The target was a Holliday junction resolvase.

Target sequence: MTARYERELKKLLEQHGFFVIRSAGSLSLDLIAIKNGKTLLIEQKTVHSDVFYTVRKKEQFDLNRDLYHEKGLNVIYAVKFVGKAKSLEDSWRFFKIDYGAPGYPILRYENGKKIEEVIQL

Starting minibinder: MRRISEKEVRRLYDYLQKQLEDDPDERRRLLRAAARYRNGEITPDEYFIILLRALARFQARQQ

Backbone model:
């Protein structure tokens, strides 16, 4: 099931001109997407509501925080919100994380960036 | 434990080597890292981090 949504995201990113590498959970990363010299390091999540609580996967989030502070690598979250939109593409939202802030952010559908905007993260 | 496949690591390495045609010093650094990885001197995760940081350095040059 998780691999299905990862393949869906890869296809959508490729359709938007990204060169995509499957990291398959290495360092918590699922995908690396590259376009116009910009790199997105992507952890993918799937929810059946309009919200993802990062605290529910706090070990993964803490690893990403450590990657930022120790290695200068900034992992973004790509969340599939199942049932929130009519199109497969619009069901995806992207989130840049402030790993310097304390706590575990809440990623809401209405606050995320669309795939057309993801290059701006 | 899930890990990036050797195929995908090769795709990332090849991408970087192609992008770095005009930077022989960085190309040599990546060649040395690949050799260390191949010889078991660094772990797959350490090699992956080296590749990701090289990618980040390349991007900083692109502006």
């Amino acid at each position: 099931m998780t691999a299905r949504y990862e393949r869906e995201l890869k296809k959508l990113l490729e359709q938007h001109g990204f060169f995509v590498i499957r990291s398959a959970g290495s360092l918590s990363l699922d995908l690396i997407a590259i376009k116009n010299g910009k790199t997105l390091l992507i952890e993918q999540k799937t929810v059946h509501s309009d919200v993802f609580y990062t605290v529910r996967k706090k070990e993964q989030f803490d690893l990403n925080r450590d990657l930022y502070h120790e290695k200068g690598l900034n992992v973004i979250y790509a969340v599939k919100f199942v049932g929130k939109a009519k199109s497969l593409e619009d069901s995806w939202r992207f989130f840049k994380i402030d790993y310097g802030a304390p706590g575990y952010p809440i990623l809401r559908y209405e606050n995320g960036k669309k795939i057309e905007e993801v290059i701006q993260l | 434990m899930r890990r990036i496949s050797e195929k995908e690591v090769r795709r990332l390495y090849d991408y970087l080597q192609k992008q770095l045609e005009d930077d022989p010093d960085e190309r040599r650094r990546l060649l040395r890292a690949a050799a260390r990885y191949r010889n078991g001197e660094i772990t797959p995760d350490e090699y992956f981090i080296i590749l990701l940081r090289a990618l980040a350095r390349f991007q900083a040059r692109q502006q």

All structures and binding outcomes here were computed by a prediction model, and none was measured experimentally.

Round 1 made Leu12→Gln in the binder's helix 1 and Leu52→Ala in helix 3. The leucines had rested against the target's Ile21 and its Ile32 and Leu73, respectively. The pair was predicted to impair binding, so the starting design remained the reference. The binder shifted, with Gln12 meeting target Phe19 and Ala52 meeting Leu41 and Leu73. Polar or small replacements probably covered this hydrophobic surface less well.

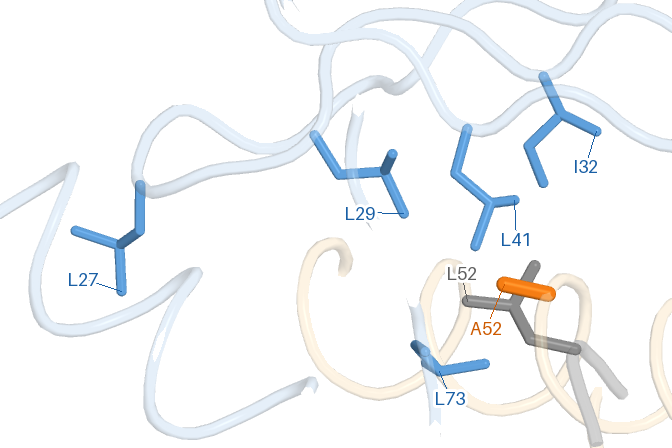
Leu52→Ala near Ile32, Leu41 and Leu73, with the old side chain gray, the new one orange and target residues blue. Each close-up shows one of several predicted models, with close polar atoms joined by dashes; only those that persist from model to model count as bonds in the text.

Round 2 combined Tyr15→Phe in helix 1, where the tyrosine touched target Phe19 and Ile34, with Ile49→Tyr in helix 3, where the isoleucine touched Leu27 and Lys71. Predicted affinity was essentially unchanged, and the reference stayed. Both new rings kept their predecessors' partners, suggesting that the hydroxyl at 15 was dispensable and that 49 had room for a ring.

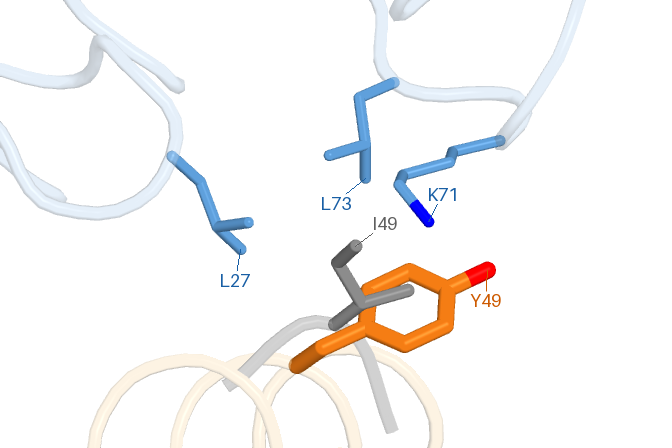
Ile49→Tyr with target Leu27, Lys71 and Leu73.

Round 3 tested Ile4→Leu in the binder's N-terminal loop. Ile4 had contacted target Ser23 and Ser26, sharing a backbone hydrogen bond with Ser23. The variant was a far poorer predicted binder and was dropped. Leu4 touched only Ala24, and the bond was gone. Isoleucine's β-branched shape favors an extended backbone, which may have helped align the two chains.

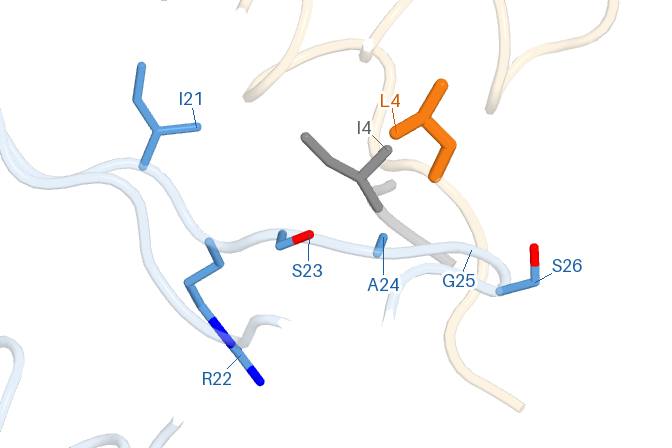
Ile4→Leu beside target residues Ile21 through Ser26.

Round 4 paired Tyr15→Phe, facing target Phe19 and Ile34, with Phe48→Ile in helix 3. Phe48 had spanned the target's Ser23, Ser26, Leu27, Leu29 and Ile32. This design outperformed the reference in silico and replaced it. Phe15 kept its partners, Ile48 retained only Leu27, and binder Arg3 gained a backbone hydrogen bond with target Ala24. Less bulk at 48 may have let the neighboring loops settle together, though neither mutation was tested alone.

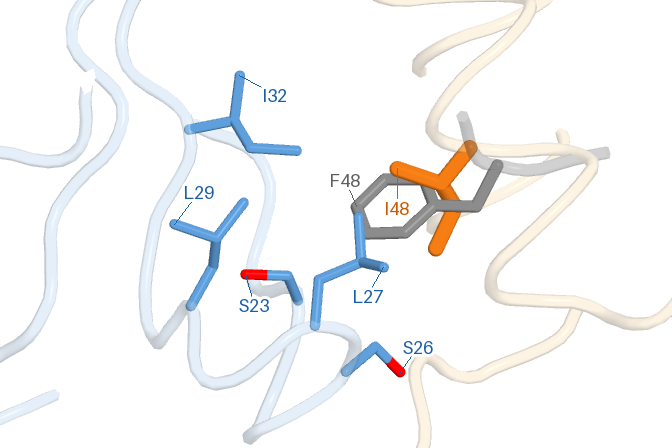
Phe48→Ile with target Ser23, Ser26, Leu27, Leu29 and Ile32.

Round 5 introduced Arg2→Val and Arg3→Leu in the N-terminal loop. Arg2 had only grazed target residues Ala24 to Ser26, while Arg3 made the backbone bond to Ala24. Predicted affinity was much lower, and both were discarded. Val2 found no lasting partner, Leu3 made only faint contacts, and the backbone bonds from binder positions 3 and 4 disappeared. Hydrophobic side chains may have disturbed the loop's alignment.

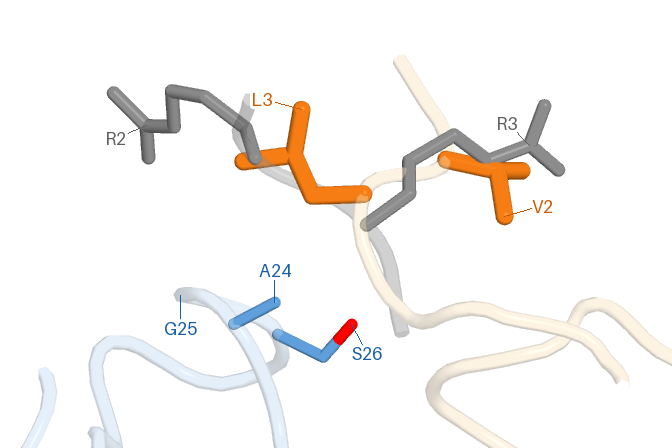
Arg2→Val and Arg3→Leu near target Ala24, Gly25 and Ser26, with the old binder overlaid on the new pose.

Round 6 joined Arg2→Gln, at that lightly engaged loop position, to Leu55→Ala in helix 3, where the leucine lay against target Ile34 and Thr39. The combination underperformed in silico and was not kept. Gln2 made the same glancing contacts as arginine, and Ala55 just reached target Gly37 and Thr39. Binder Arg3 lost its backbone bond, a possible cause that could not be assigned to either mutation.

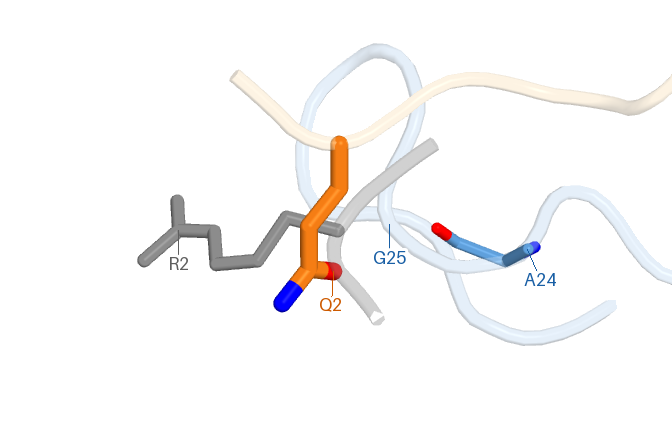
Arg2→Gln beside target Ala24 and Gly25.

Round 7 tried Arg2→Phe in the loop and Gln59→His in helix 3. Arg2 skimmed target Ala24 to Ser26, and Gln59 touched Lys38 and hydrogen-bonded to the Gly37 backbone and Thr39. Together they were predicted to be severely damaging, leaving the reference in place. His59 preserved those bonds, but Phe2 reached target Leu29 and Leu67, and binder Ile4 lost its backbone bonds. The ring may have drawn the loop out of position.

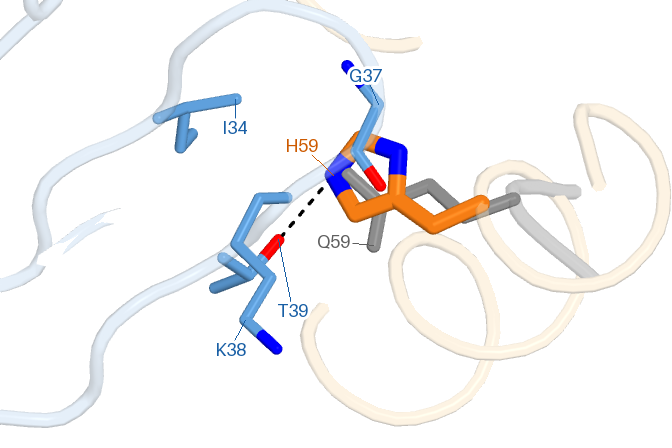
Gln59→His with target Ile34, Gly37, Lys38 and Thr39.

Round 8 made Arg3→Ala in the loop and Glu8→Asp in helix 1. The old residues had hydrogen-bonded to the target backbone at Ala24 and Arg22, respectively. The pair was predicted to impair binding greatly and was rejected. The model could not place this binder reliably, so contacts offered no explanation, although aspartate might have been too short to reach Arg22.

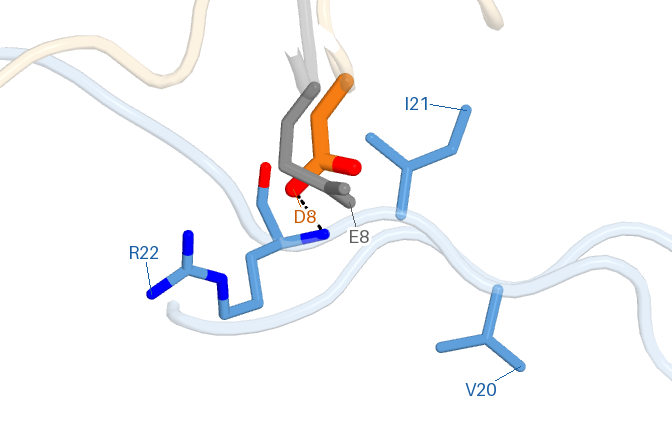
Glu8→Asp with target Val20, Ile21 and Arg22.

Round 9 brought Ile4→His and Glu8→Met. Ile4 had made backbone hydrogen bonds with target Ser23 and Ser26, and Glu8 had bonded to the Arg22 backbone. The reference stood, as predicted affinity fell sharply. His4 touched only Ala24, while Met8 lay against Ile21, Ser23 and Ile32. The added hydrophobic contact apparently could not replace the hydrogen bonds along the target's strand edge and adjoining loop.

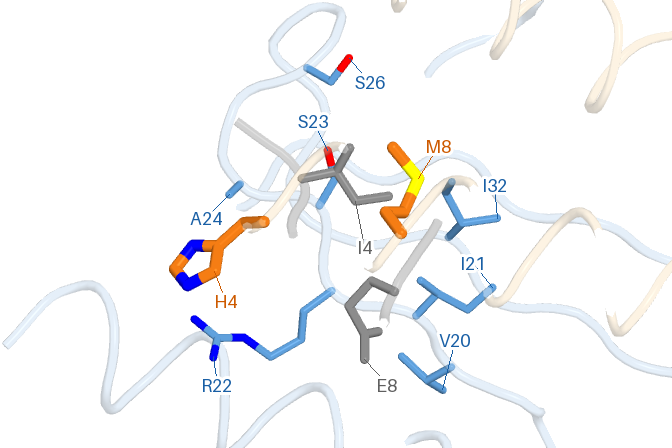
Glu8→Met and Ile4→His with target Val20 through Ala24, Ser26 and Ile32.

Round 10 changed helix 3 with Ala56→Leu and Gln59→Glu. Ala56 had no consistent partner, and Gln59 engaged target Gly37, Lys38 and Thr39. The pair was predicted to improve binding and became the reference. Leu56 brushed target Thr39, Gly72 and Leu73, while Glu59 hydrogen-bonded to Thr39's backbone and side chain. Negative charge near Lys38 and extra hydrophobic cover could each have contributed.

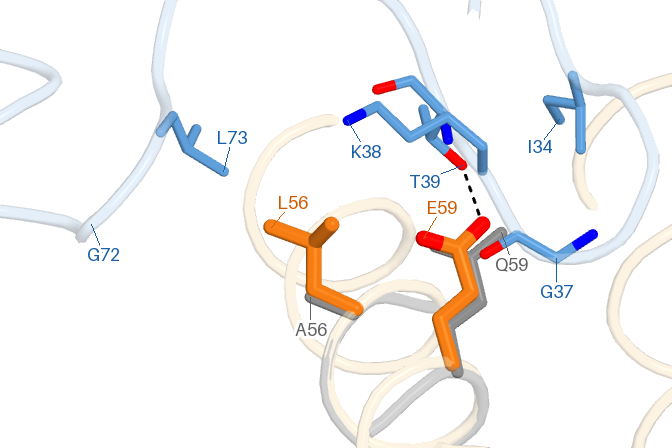
Gln59→Glu and Ala56→Leu with target Ile34, Gly37, Lys38, Thr39, Gly72 and Leu73.

Round 11 combined Ile4→Leu and Glu8→Arg, replacing the residues bonded to target Ser23 and Ser26 and to Arg22, respectively. The variant underperformed badly in silico and was set aside. Leu4 had no stable contact, and Arg8 lost the hydrogen bond while placing positive charge beside target Arg22. Repulsion probably compounded the harm predicted for Leu4 alone.

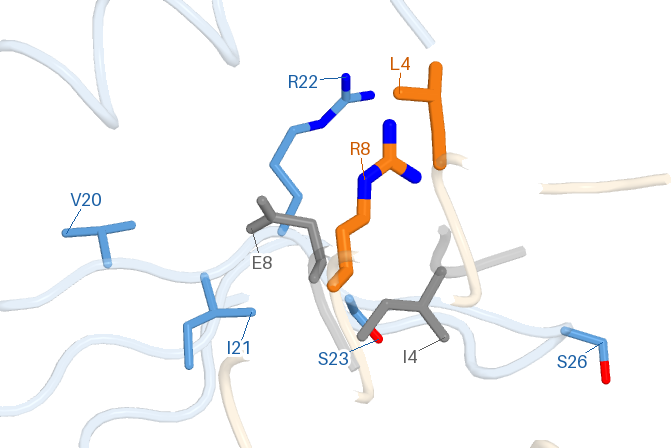
Glu8→Arg and Ile4→Leu with target Val20 through Ser23 and Ser26.

Round 12 tested Arg3→Gln in the loop and Arg11→Leu in helix 1. Arg3 by then only skimmed target Ser23, Ala24 and Ser26, whereas Arg11 lay across Phe19 and Ile21 and hydrogen-bonded to the Val20 backbone. This was a much poorer predicted binder, and neither mutation was retained. Gln3 stayed peripheral, Leu11 lost steady contact, and binder Ile4's backbone bonds broke. Leucine lacked arginine's reach and hydrogen-bond donors, which may have mattered.

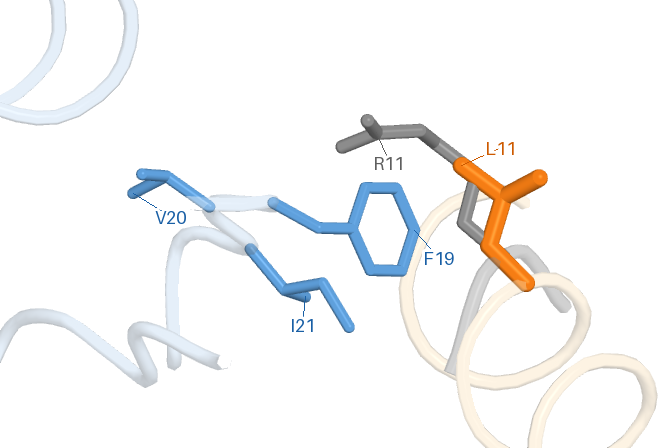
Arg11→Leu with target Phe19, Val20 and Ile21.

Round 13 made Arg11→Lys, at the residue bonded to target Val20, and Ile49→Asp, at the one touching Leu27 and Lys71. The reference was kept because the pair was predicted to be highly damaging. The binder moved, leaving Lys11 with only target Phe19 and Asp49 just reaching Ser26. Charge alone seemed insufficient to hold the contacts at 11, and a carboxylate probably suited Leu27 poorly.

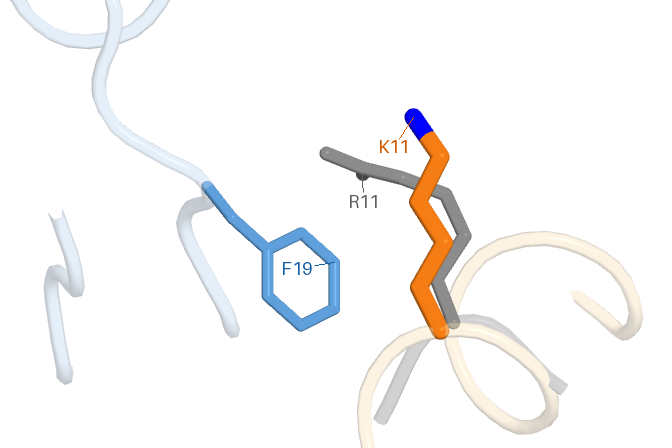
Arg11→Lys beside target Phe19, with the old binder overlaid on the new pose.

Round 14 examined Ile49→Tyr alone, again replacing the side chain against target Leu27 and Lys71. It was predicted to be tolerated, without a clear gain, and was not adopted. Tyr49 contacted target Lys71 and Leu73 and hydrogen-bonded to the Lys71 backbone. Binder Arg53 lost its bond to that backbone and Leu52 lost contact with Leu73, so the changes may have canceled out.

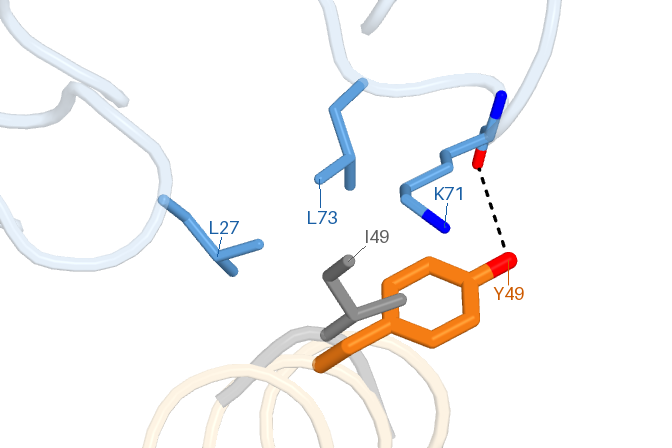
Ile49→Tyr with target Leu27, Lys71 and Leu73.

Round 15 isolated Leu55→Ala, shortening the side chain against target Ile34 and Thr39. Predicted affinity was higher, and this became the reference. Ala55 only brushed target Gly37 and Thr39, but binder Phe58 reached Gly37 and Glu59 formed a salt bridge with Lys38. The smaller residue probably let the helix end approach more closely. Round 6 had lacked Glu59 and also carried Arg2→Gln, either of which could explain its different outcome.

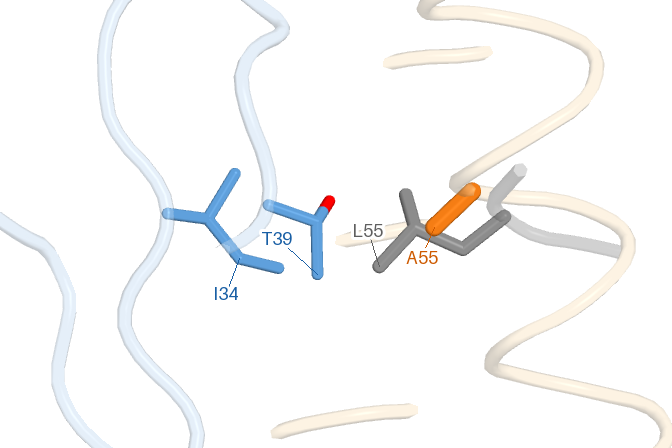
Leu55→Ala with target Ile34 and Thr39.

Round 16 paired Phe15→Tyr, against target Phe19 and Ile34, with Glu59→Leu, at the residue bridging to Lys38 and bonded to the Thr39 backbone. Predicted affinity dropped steeply, so the reference held. No dependable binding arrangement emerged. Leucine could make neither polar interaction, a plausible cause, though the restored hydroxyl at 15 could not be excluded.

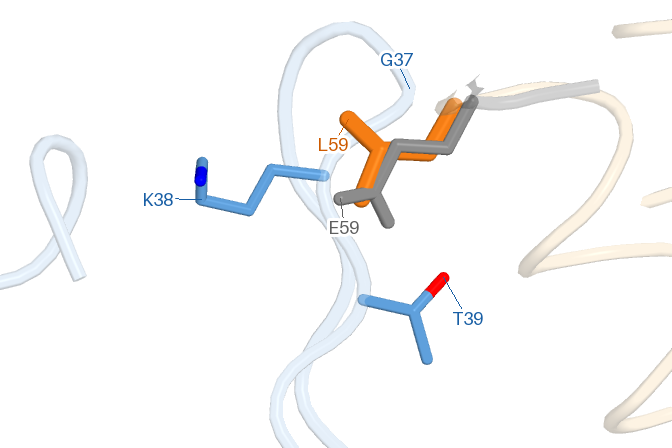
Glu59→Leu with target Gly37, Lys38 and Thr39.

Round 17 made Ala55→Leu and Glu59→Thr. Ala55 had lightly touched target Gly37 and Thr39, and Glu59 had paired with Lys38. The mutations were predicted to impair binding severely and were dropped. Leu55 regained target Ile34, and Thr59 hydrogen-bonded to Thr39 but could not form the salt bridge. Restored bulk and lost charge probably undid the close fit.

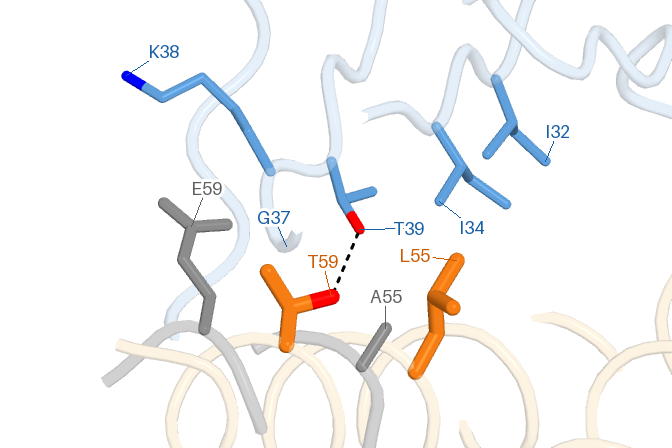
Glu59→Thr and Ala55→Leu with target Ile32, Ile34, Gly37, Lys38 and Thr39.

The best design came from round 15 and carried Tyr15→Phe, Phe48→Ile, Leu55→Ala, Ala56→Leu and Gln59→Glu. It was a far better predicted binder than the start, with a confidently modeled interface.

Final sequence: MRRISEKEVRRLYDFLQKQLEDDPDERRRLLRAAARYRNGEITPDEYIIILLRAALRFEARQQ

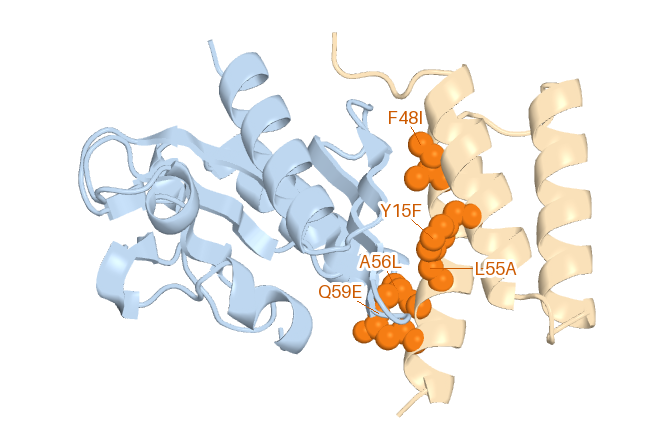
The final complex, with the target pale blue, the binder pale orange and side chains differing from the start as orange spheres.

Against this target, the predictions favored binder Ile4 beside target Ser23, with Glu8 and Arg11 hydrogen-bonding to the backbone of Arg22 and Val20. They favored hydrophobic side chains over the neighboring surface: Leu12 on target Ile21, Phe15 on Phe19 and Ile34, Ile48 on Leu27, isoleucine or tyrosine at 49 near Lys71, and Leu52 on Ile32, Leu41 and Leu73. At the end of helix 3, they favored a small residue at 55 alongside Leu56 and an acidic residue at 59 that could reach target Lys38.

The predictions disfavored replacing Ile4, even with leucine. Although tested only in pairs, variants that replaced binder Arg2, Arg3, Glu8 or Arg11, put aspartate at 49, or removed the charge from Glu59 also fared poorly. Overall, a close fit that preserved hydrogen bonds to the target backbone appeared to matter more than added bulk.